# Shaping a minibinder against an ankyrin repeat domain-containing protein

The starting design is a 69-residue minibinder that rests its first helix and a later loop against its target, an ankyrin repeat domain-containing protein.

Target sequence: MNTRPRLEQEIVHEFVANAHGSLKRVQELLEQEPALINAAWDWGSGDWETALGAAAHTGQREIALYLLEKGARIDIFAATMLGQIEIVQAILRAYPTMCSARGPHGITLIDHAKAGGAEAHAALELLETLNK

Starting binder sequence: MLTQEQKPHIININYAVVLNEKYDGLTIEEKAEVGVKLARGYSQLDGVQEPVIRERLLKYMREYAAAHQ

The predicted pose of the binder on its target:
Amino acid sequence: MNTRPRLEQEIVHEFVANAHGSLKRVQELLEQEPALINAAWDWGSGDWETALGAAAHTGQREIALYLLEKGARIDIFAATMLGQIEIVQAILRAYPTMCSARGPHGITLIDHAKAGGAEAHAALELLETLNK
Amino acid sequence: MLTQEQKPHIININYAVVLNEKYDGLTIEEKAEVGVKLARGYSQLDGVQEPVIRERLLKYMREYAAAHQ
């Protein structure tokens, strides 16, 4: 009968936008509204992005780890940026075509690995070998 | 020239730069250049020339700064 209200679009947008670079604001918003943790914002024409996705393509390791601790659903893009090579390999063994997948904004897995810097170097080498 | 479907991706880049505390010490021109580099990974902006991206980023970054002084 009664349903819980939907998240306000403005707070979803603010949460996803700040996940690109402001840990402080991400923490504040998530404390106000824990339901934001896996919310996605459509930047236009189905370009969906979660806060974890935003942190991943921008190399925001601290924000990404915070979100994962709070229950964000990890995907191959975040795992690649974080250098979690065993997760990346497990997904690619099950779904080999993911090696050429693109995340939010059409950003490649290779670019996620580059965003991860030294921590993601092994993932970068793996992906470069597979996408030769 | 930016299409309606391309503009939101430049808006995303604006937020990715202006909200990142690592860049707080940069000028708006320097922030726009960071944004141009970030845009190189956005396939949704393929075919858009970098000066076009830079000019739009400068516009959005100036608007952001004016709104948040």

All structures and binding outcomes here are computed predictions, not experimental measurements.

On the binder's first helix, H9 hydrogen-bonds to target D47, and N12 to target H20, E49 and H105. Further along, Y15, A16 and L19 cover a surface that includes target A17, N18, H20 and W43. The binder loop from Y42 to Q44 meets target H105, G106 and I107.

Each candidate carries one or two replacements in the binder and is compared with the incumbent, the best design so far.

## 1. L19F and G41A

Together, L19F and G41A are predicted to be severely damaging, and neither is kept. Binder L19 lies against target A17 and N18, while G41, in the second helix, grazes target H105, G106, I107 and D111. Both replacements add bulk and might crowd the interface, but the candidate cannot be placed reliably, so the cause remains open.

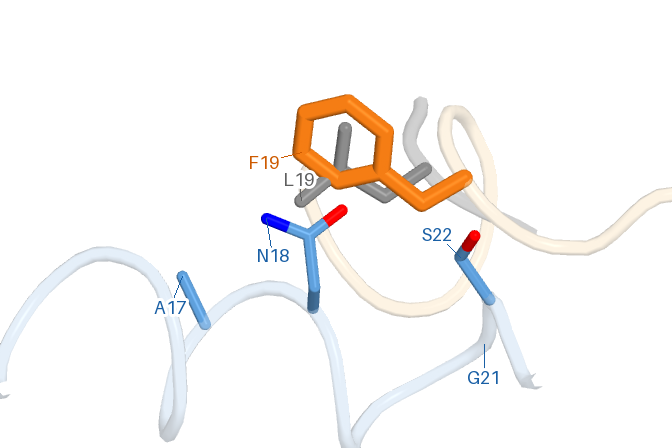
L19F, with the old side chain in gray, the new one in orange, and target A17, N18, G21 and S22 in blue. Here and below, any dashes link polar atoms that lie close in one sampled model; the text counts only contacts that most of the models share.

## 2. H9L

With H9L, predicted affinity increases greatly. Histidine's hydrogen bond to target D47 gives way to leucine packing against target H105 and I107, which suggests that a nonpolar side chain suits this spot. Other contacts adjust too: binder N12 loses its bond to target E49, and binder Y42 gains one to the backbone of target H57. This candidate becomes the incumbent.

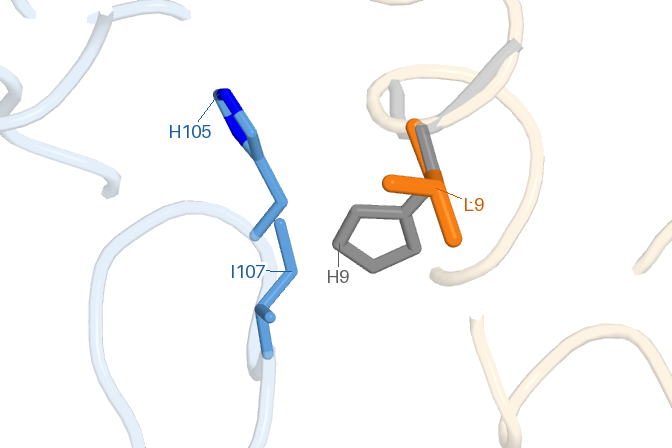
H9L beside target H105 and I107, with the old binder laid onto the new pose.

## 3. P8N

P8N is predicted to be advantageous and is carried forward. Proline, in the first helix, only brushes the target, whereas asparagine lies against target W43 and H105 and hydrogen-bonds to D47. The gain plausibly comes from the amide, which offers the carboxylate a donor that proline lacks.

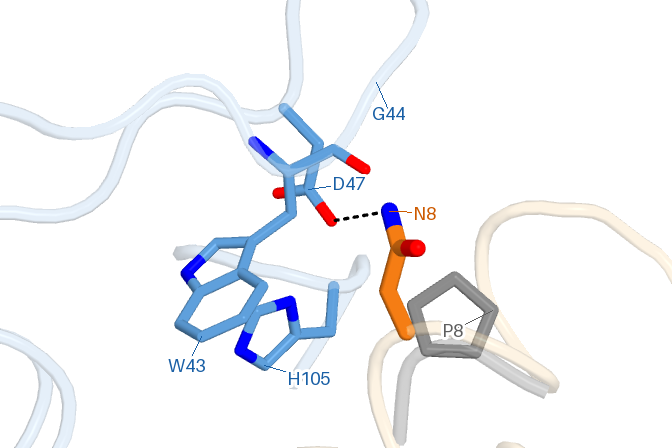
P8N among target W43, G44, D47 and H105.

## 4. E5S

Predicted affinity is essentially unchanged by E5S, so the incumbent stays. Near the start of the first helix, glutamate rests on target H105, which the shorter serine scarcely reaches. That contact appears to contribute little.

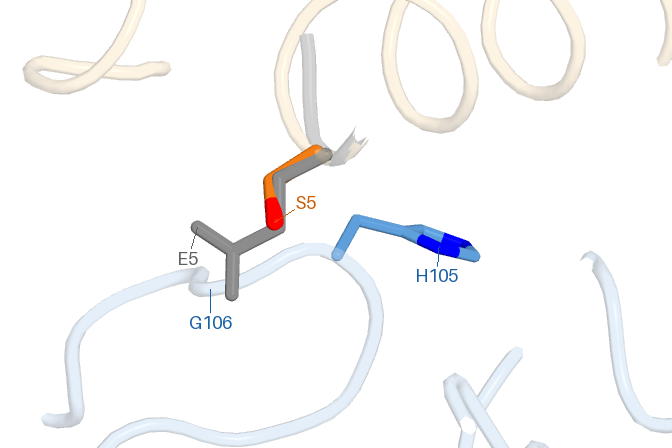
E5S near target H105 and G106.

## 5. L9A and N12L

Combining L9A with N12L sharply decreases predicted affinity, and both are dropped. No dependable binding arrangement emerges. Alanine shortens the side chain that covers target H105 and I107, while leucine cannot reproduce the hydrogen bonds from binder N12 to target H20 and H105. Either change could be responsible.

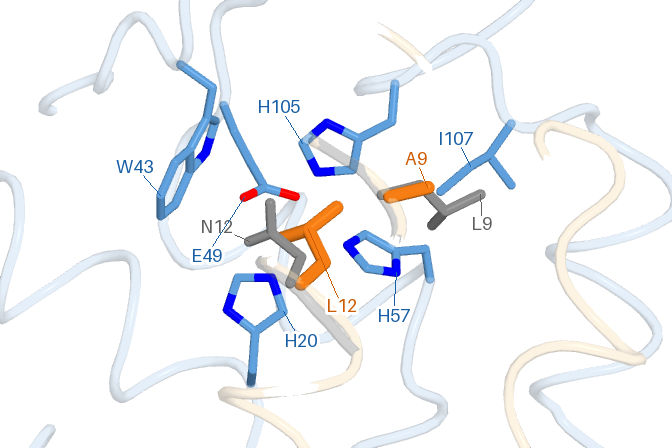
N12L and L9A laid onto the earlier design's pose, near target H20, W43, H105 and I107.

## 6. N8S and N12I

The pair N8S and N12I is predicted to be highly damaging and is discarded. This candidate also lacks a reliable placement. Serine may be too short to reach target D47, and isoleucine would put a branched, nonpolar group between target H20 and H105. The two effects cannot be separated.

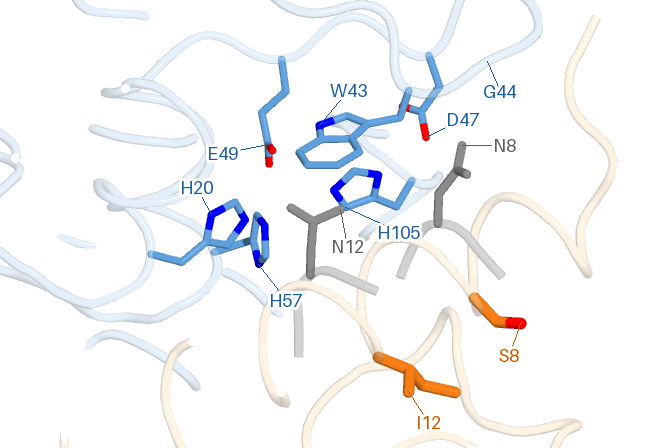
N12I and N8S laid onto the earlier design's pose, near target H20, W43, D47 and H105.

## 7. Y15I

Y15I decreases predicted affinity, so tyrosine remains. From the first helix, both residues touch target A17, H20 and W43, but a flat ring probably covers this partly aromatic surface better. Elsewhere, binder E21 gains a hydrogen bond to target S22, while binder Y42 stops packing against target H57.

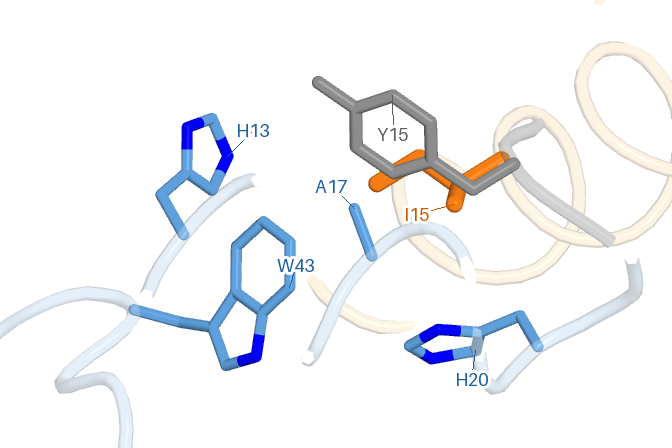
Y15I facing target H13, A17, H20 and W43.

## 8. N20H and Q44S

N20H with Q44S is predicted to be tolerated, without displacing the incumbent. Just past the first helix, histidine rests on target G21 as asparagine does. Serine gives up the hydrogen bonds from binder Q44 to target R102 and the H105 backbone, so those bonds seem dispensable, at least in this pairing.

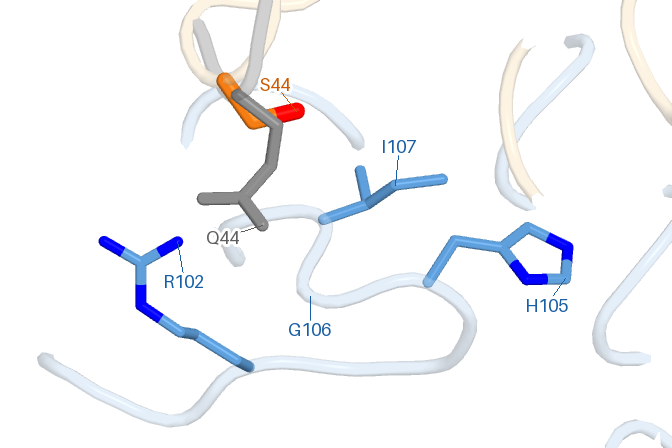
Q44S beside target R102, H105, G106 and I107.

## 9. N20Y

Predicted affinity decreases steeply with N20Y, which is rejected. Asparagine sits against target G21, but tyrosine finds no lasting partner. The binder shifts, losing the packing of its L19 on target A17 and its Y42 on target H57. Since histidine appears acceptable here, the larger tyrosine may simply exceed the available room.

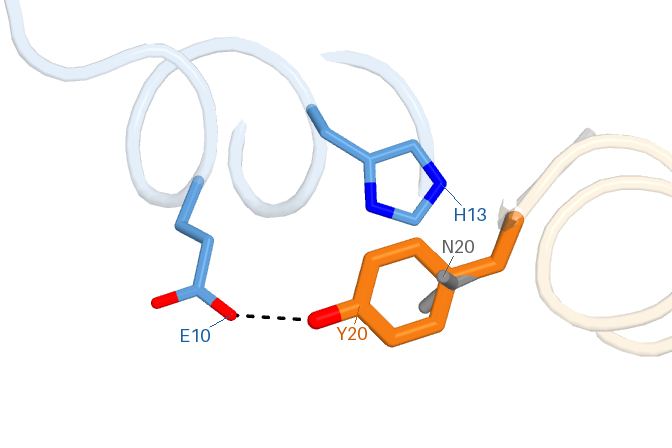
N20Y with target E10 and H13, the old binder laid onto the new pose.

## 10. Q44Y

Q44Y is predicted to be strongly damaging, and glutamine stays. Tyrosine keeps contact with target G106 but loses the bonds to R102 and H105, while nearby binder Y42 loses its packing on target H57. Serine forfeits the same bonds without evident cost, so the likelier problem is bulk that disturbs the binder loop.

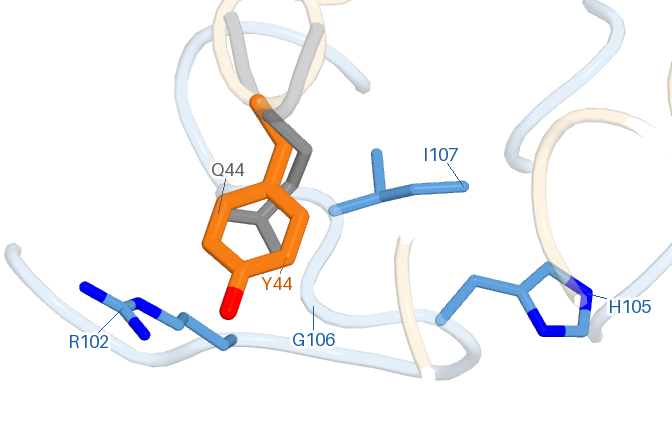
Q44Y beside target R102, H105, G106 and I107.

## 11. N8Y

N8Y brings a large decrease in predicted affinity and is set aside. Tyrosine spreads over target W43, G44, D47 and H105 but lacks asparagine's hydrogen bond to D47. Broader contact apparently cannot substitute for a compact, well-placed polar group.

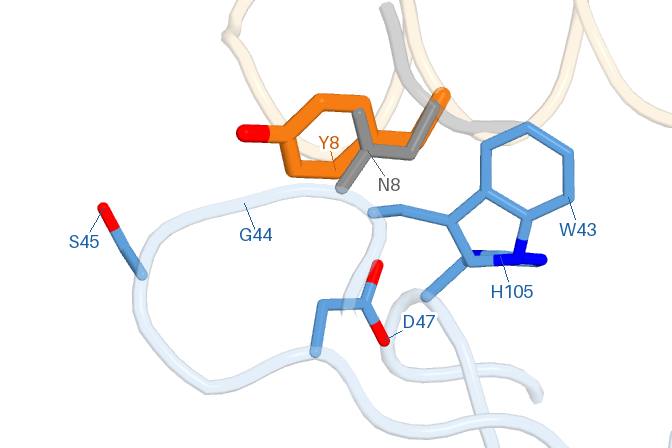
N8Y among target W43, G44, S45, D47 and H105.

## 12. Y42W

The loop replacement Y42W is predicted to be very damaging, leaving the incumbent in place. Tyrosine lies against target H57 and hydrogen-bonds to both its side chain and its backbone. Tryptophan touches target I107 and D111 but abandons H57, which probably explains the decline. New bonds from binder E5 and Q44 to the backbone of target G106 do not compensate.

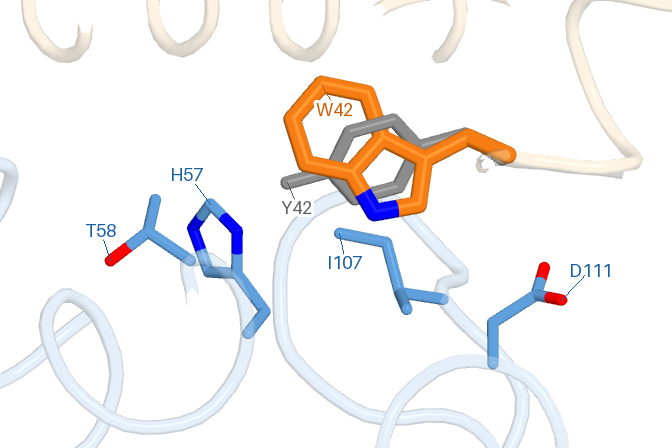
Y42W near target H57, T58, I107 and D111.

## 13. Y15F

Y15F leaves predicted affinity about level and is not adopted. Phenylalanine preserves the contacts with target A17, H20 and W43. Read alongside Y15I, this suggests that the aromatic ring matters here and the hydroxyl is optional.

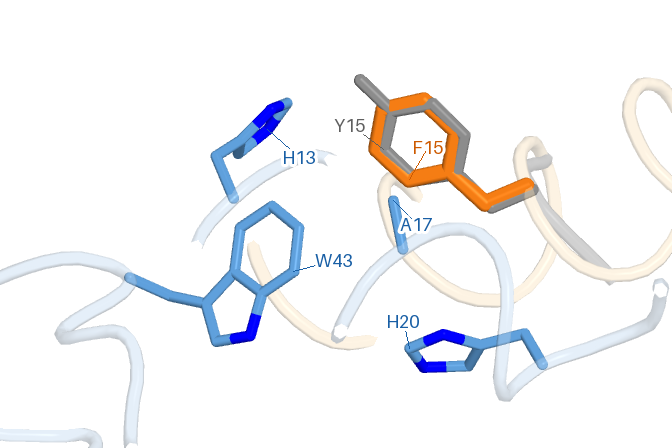
Y15F facing target H13, A17, H20 and W43.

## 14. E5R and I11L

Predicted affinity increases with E5R and I11L, and both enter the incumbent. Arginine keeps the contact with target H105 and adds a salt bridge to D47, while leucine, like isoleucine, leans on target W43. Binder N8 gains packing against target D47, and binder Y15 loses it against target H20. A positive charge near D47 is chemically sensible, but neither replacement can be credited alone.

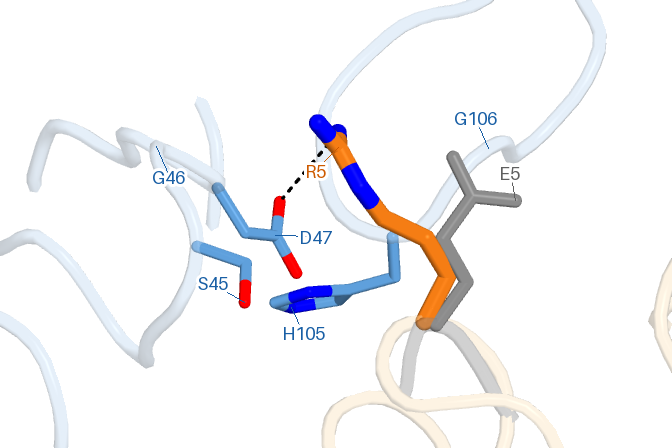
E5R near target S45, G46, D47, H105 and G106.

## 15. A16L and Y42F

A16L and Y42F together are predicted to be severely damaging, so neither is retained. Leucine reaches from the first helix onto target T58, which alanine only skims. Phenylalanine keeps target I107 but, having no hydroxyl, loses the bonds to H57 along with the packing there. This echoes Y42W, although the added bulk at binder position 16 may also contribute.

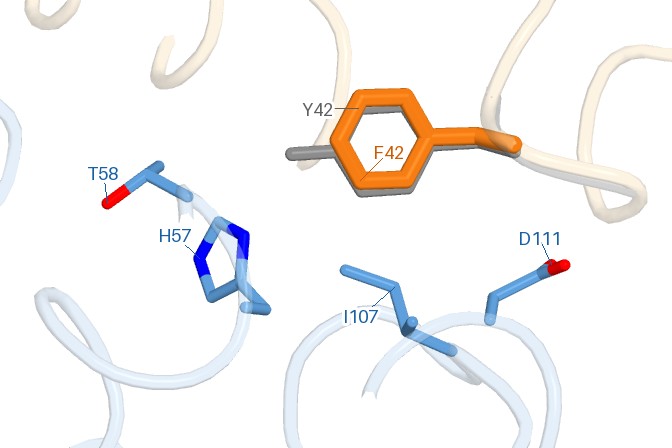
Y42F near target H57, T58, I107 and D111.

## 16. N8R and N20H

With N8R and N20H, predicted affinity decreases greatly, and the incumbent holds. Arginine forms a salt bridge with target D47 but leaves H105. Packing is also lost between binder R5 and target D47, binder L9 and target H105, and binder L19 and target A17. The new histidine still meets target G21, as in the tolerated candidate 8, so the long arginine is the likelier cause.

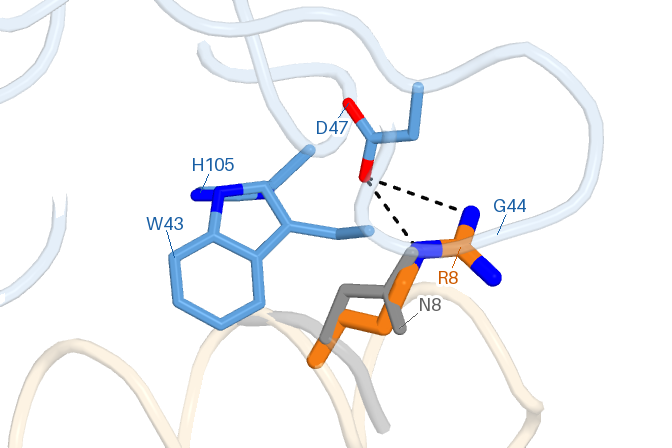
N8R among target W43, G44, D47 and H105.

## 17. Q4M and R5K

Q4M and R5K are predicted to be tolerated, but offer no gain and are not kept. Binder Q4 only grazes target W43, G44 and S45, and methionine makes no consistent contact. Lysine retains target H105 without the salt bridge to D47, which argues against that bridge being essential.

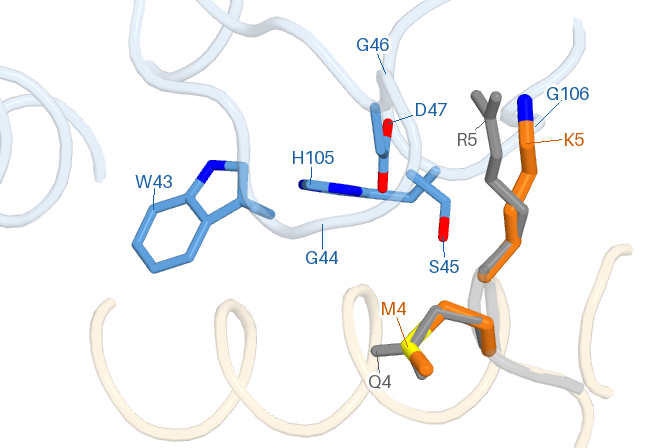
R5K and Q4M near target W43, G44, S45, D47 and H105.

## 18. R5Q and N12S

Pairing R5Q with N12S makes little difference to predicted affinity, and the incumbent stands. Glutamine stays on target H105 but loses the bridge to D47. Serine gives up asparagine's hydrogen bonds to target H20 and H105, while binder Y15 regains contact with target H20. The missing bonds at binder position 12 are therefore unlikely, by themselves, to explain candidates 5 and 6.

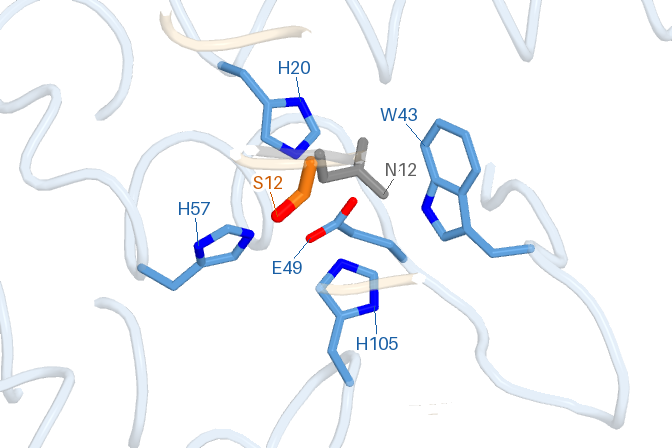
N12S among target H20, W43, E49, H57 and H105.

## What this target wants from a binder

The best design overall is candidate 14, carrying E5R, P8N, H9L and I11L. Its predicted affinity is far above that of the start, and its interface is modelled with confidence.

Final binder sequence: MLTQRQKNLILNINYAVVLNEKYDGLTIEEKAEVGVKLARGYSQLDGVQEPVIRERLLKYMREYAAAHQ

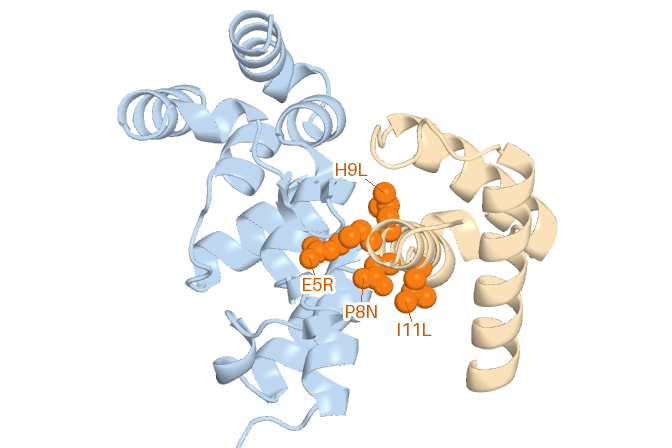
The final complex, with the target in pale blue, the binder in pale orange and the side chains that differ from the start as orange spheres.

Along the binder's first helix, the predictions favor a compact hydrogen-bond donor, asparagine, at position 8 for target D47, a nonpolar leucine at 9 for target H105 and I107, and an aromatic ring at 15 for target A17 and W43. Binder L11 and L19 extend the packing over target W43, A17 and N18. In the binder loop, position 42 favors tyrosine, whose hydroxyl can engage target H57.

Binder position 12 appears to accept a small polar residue, either asparagine or serine, and positions 4 and 5 are permissive. The predictions argue against bulky side chains at position 8, tyrosine at 20 or 44, and changes at 42 that give up target H57. Nonpolar residues at 12 and added bulk at 16, 19 or 41 also call for caution, although that evidence comes only from paired replacements.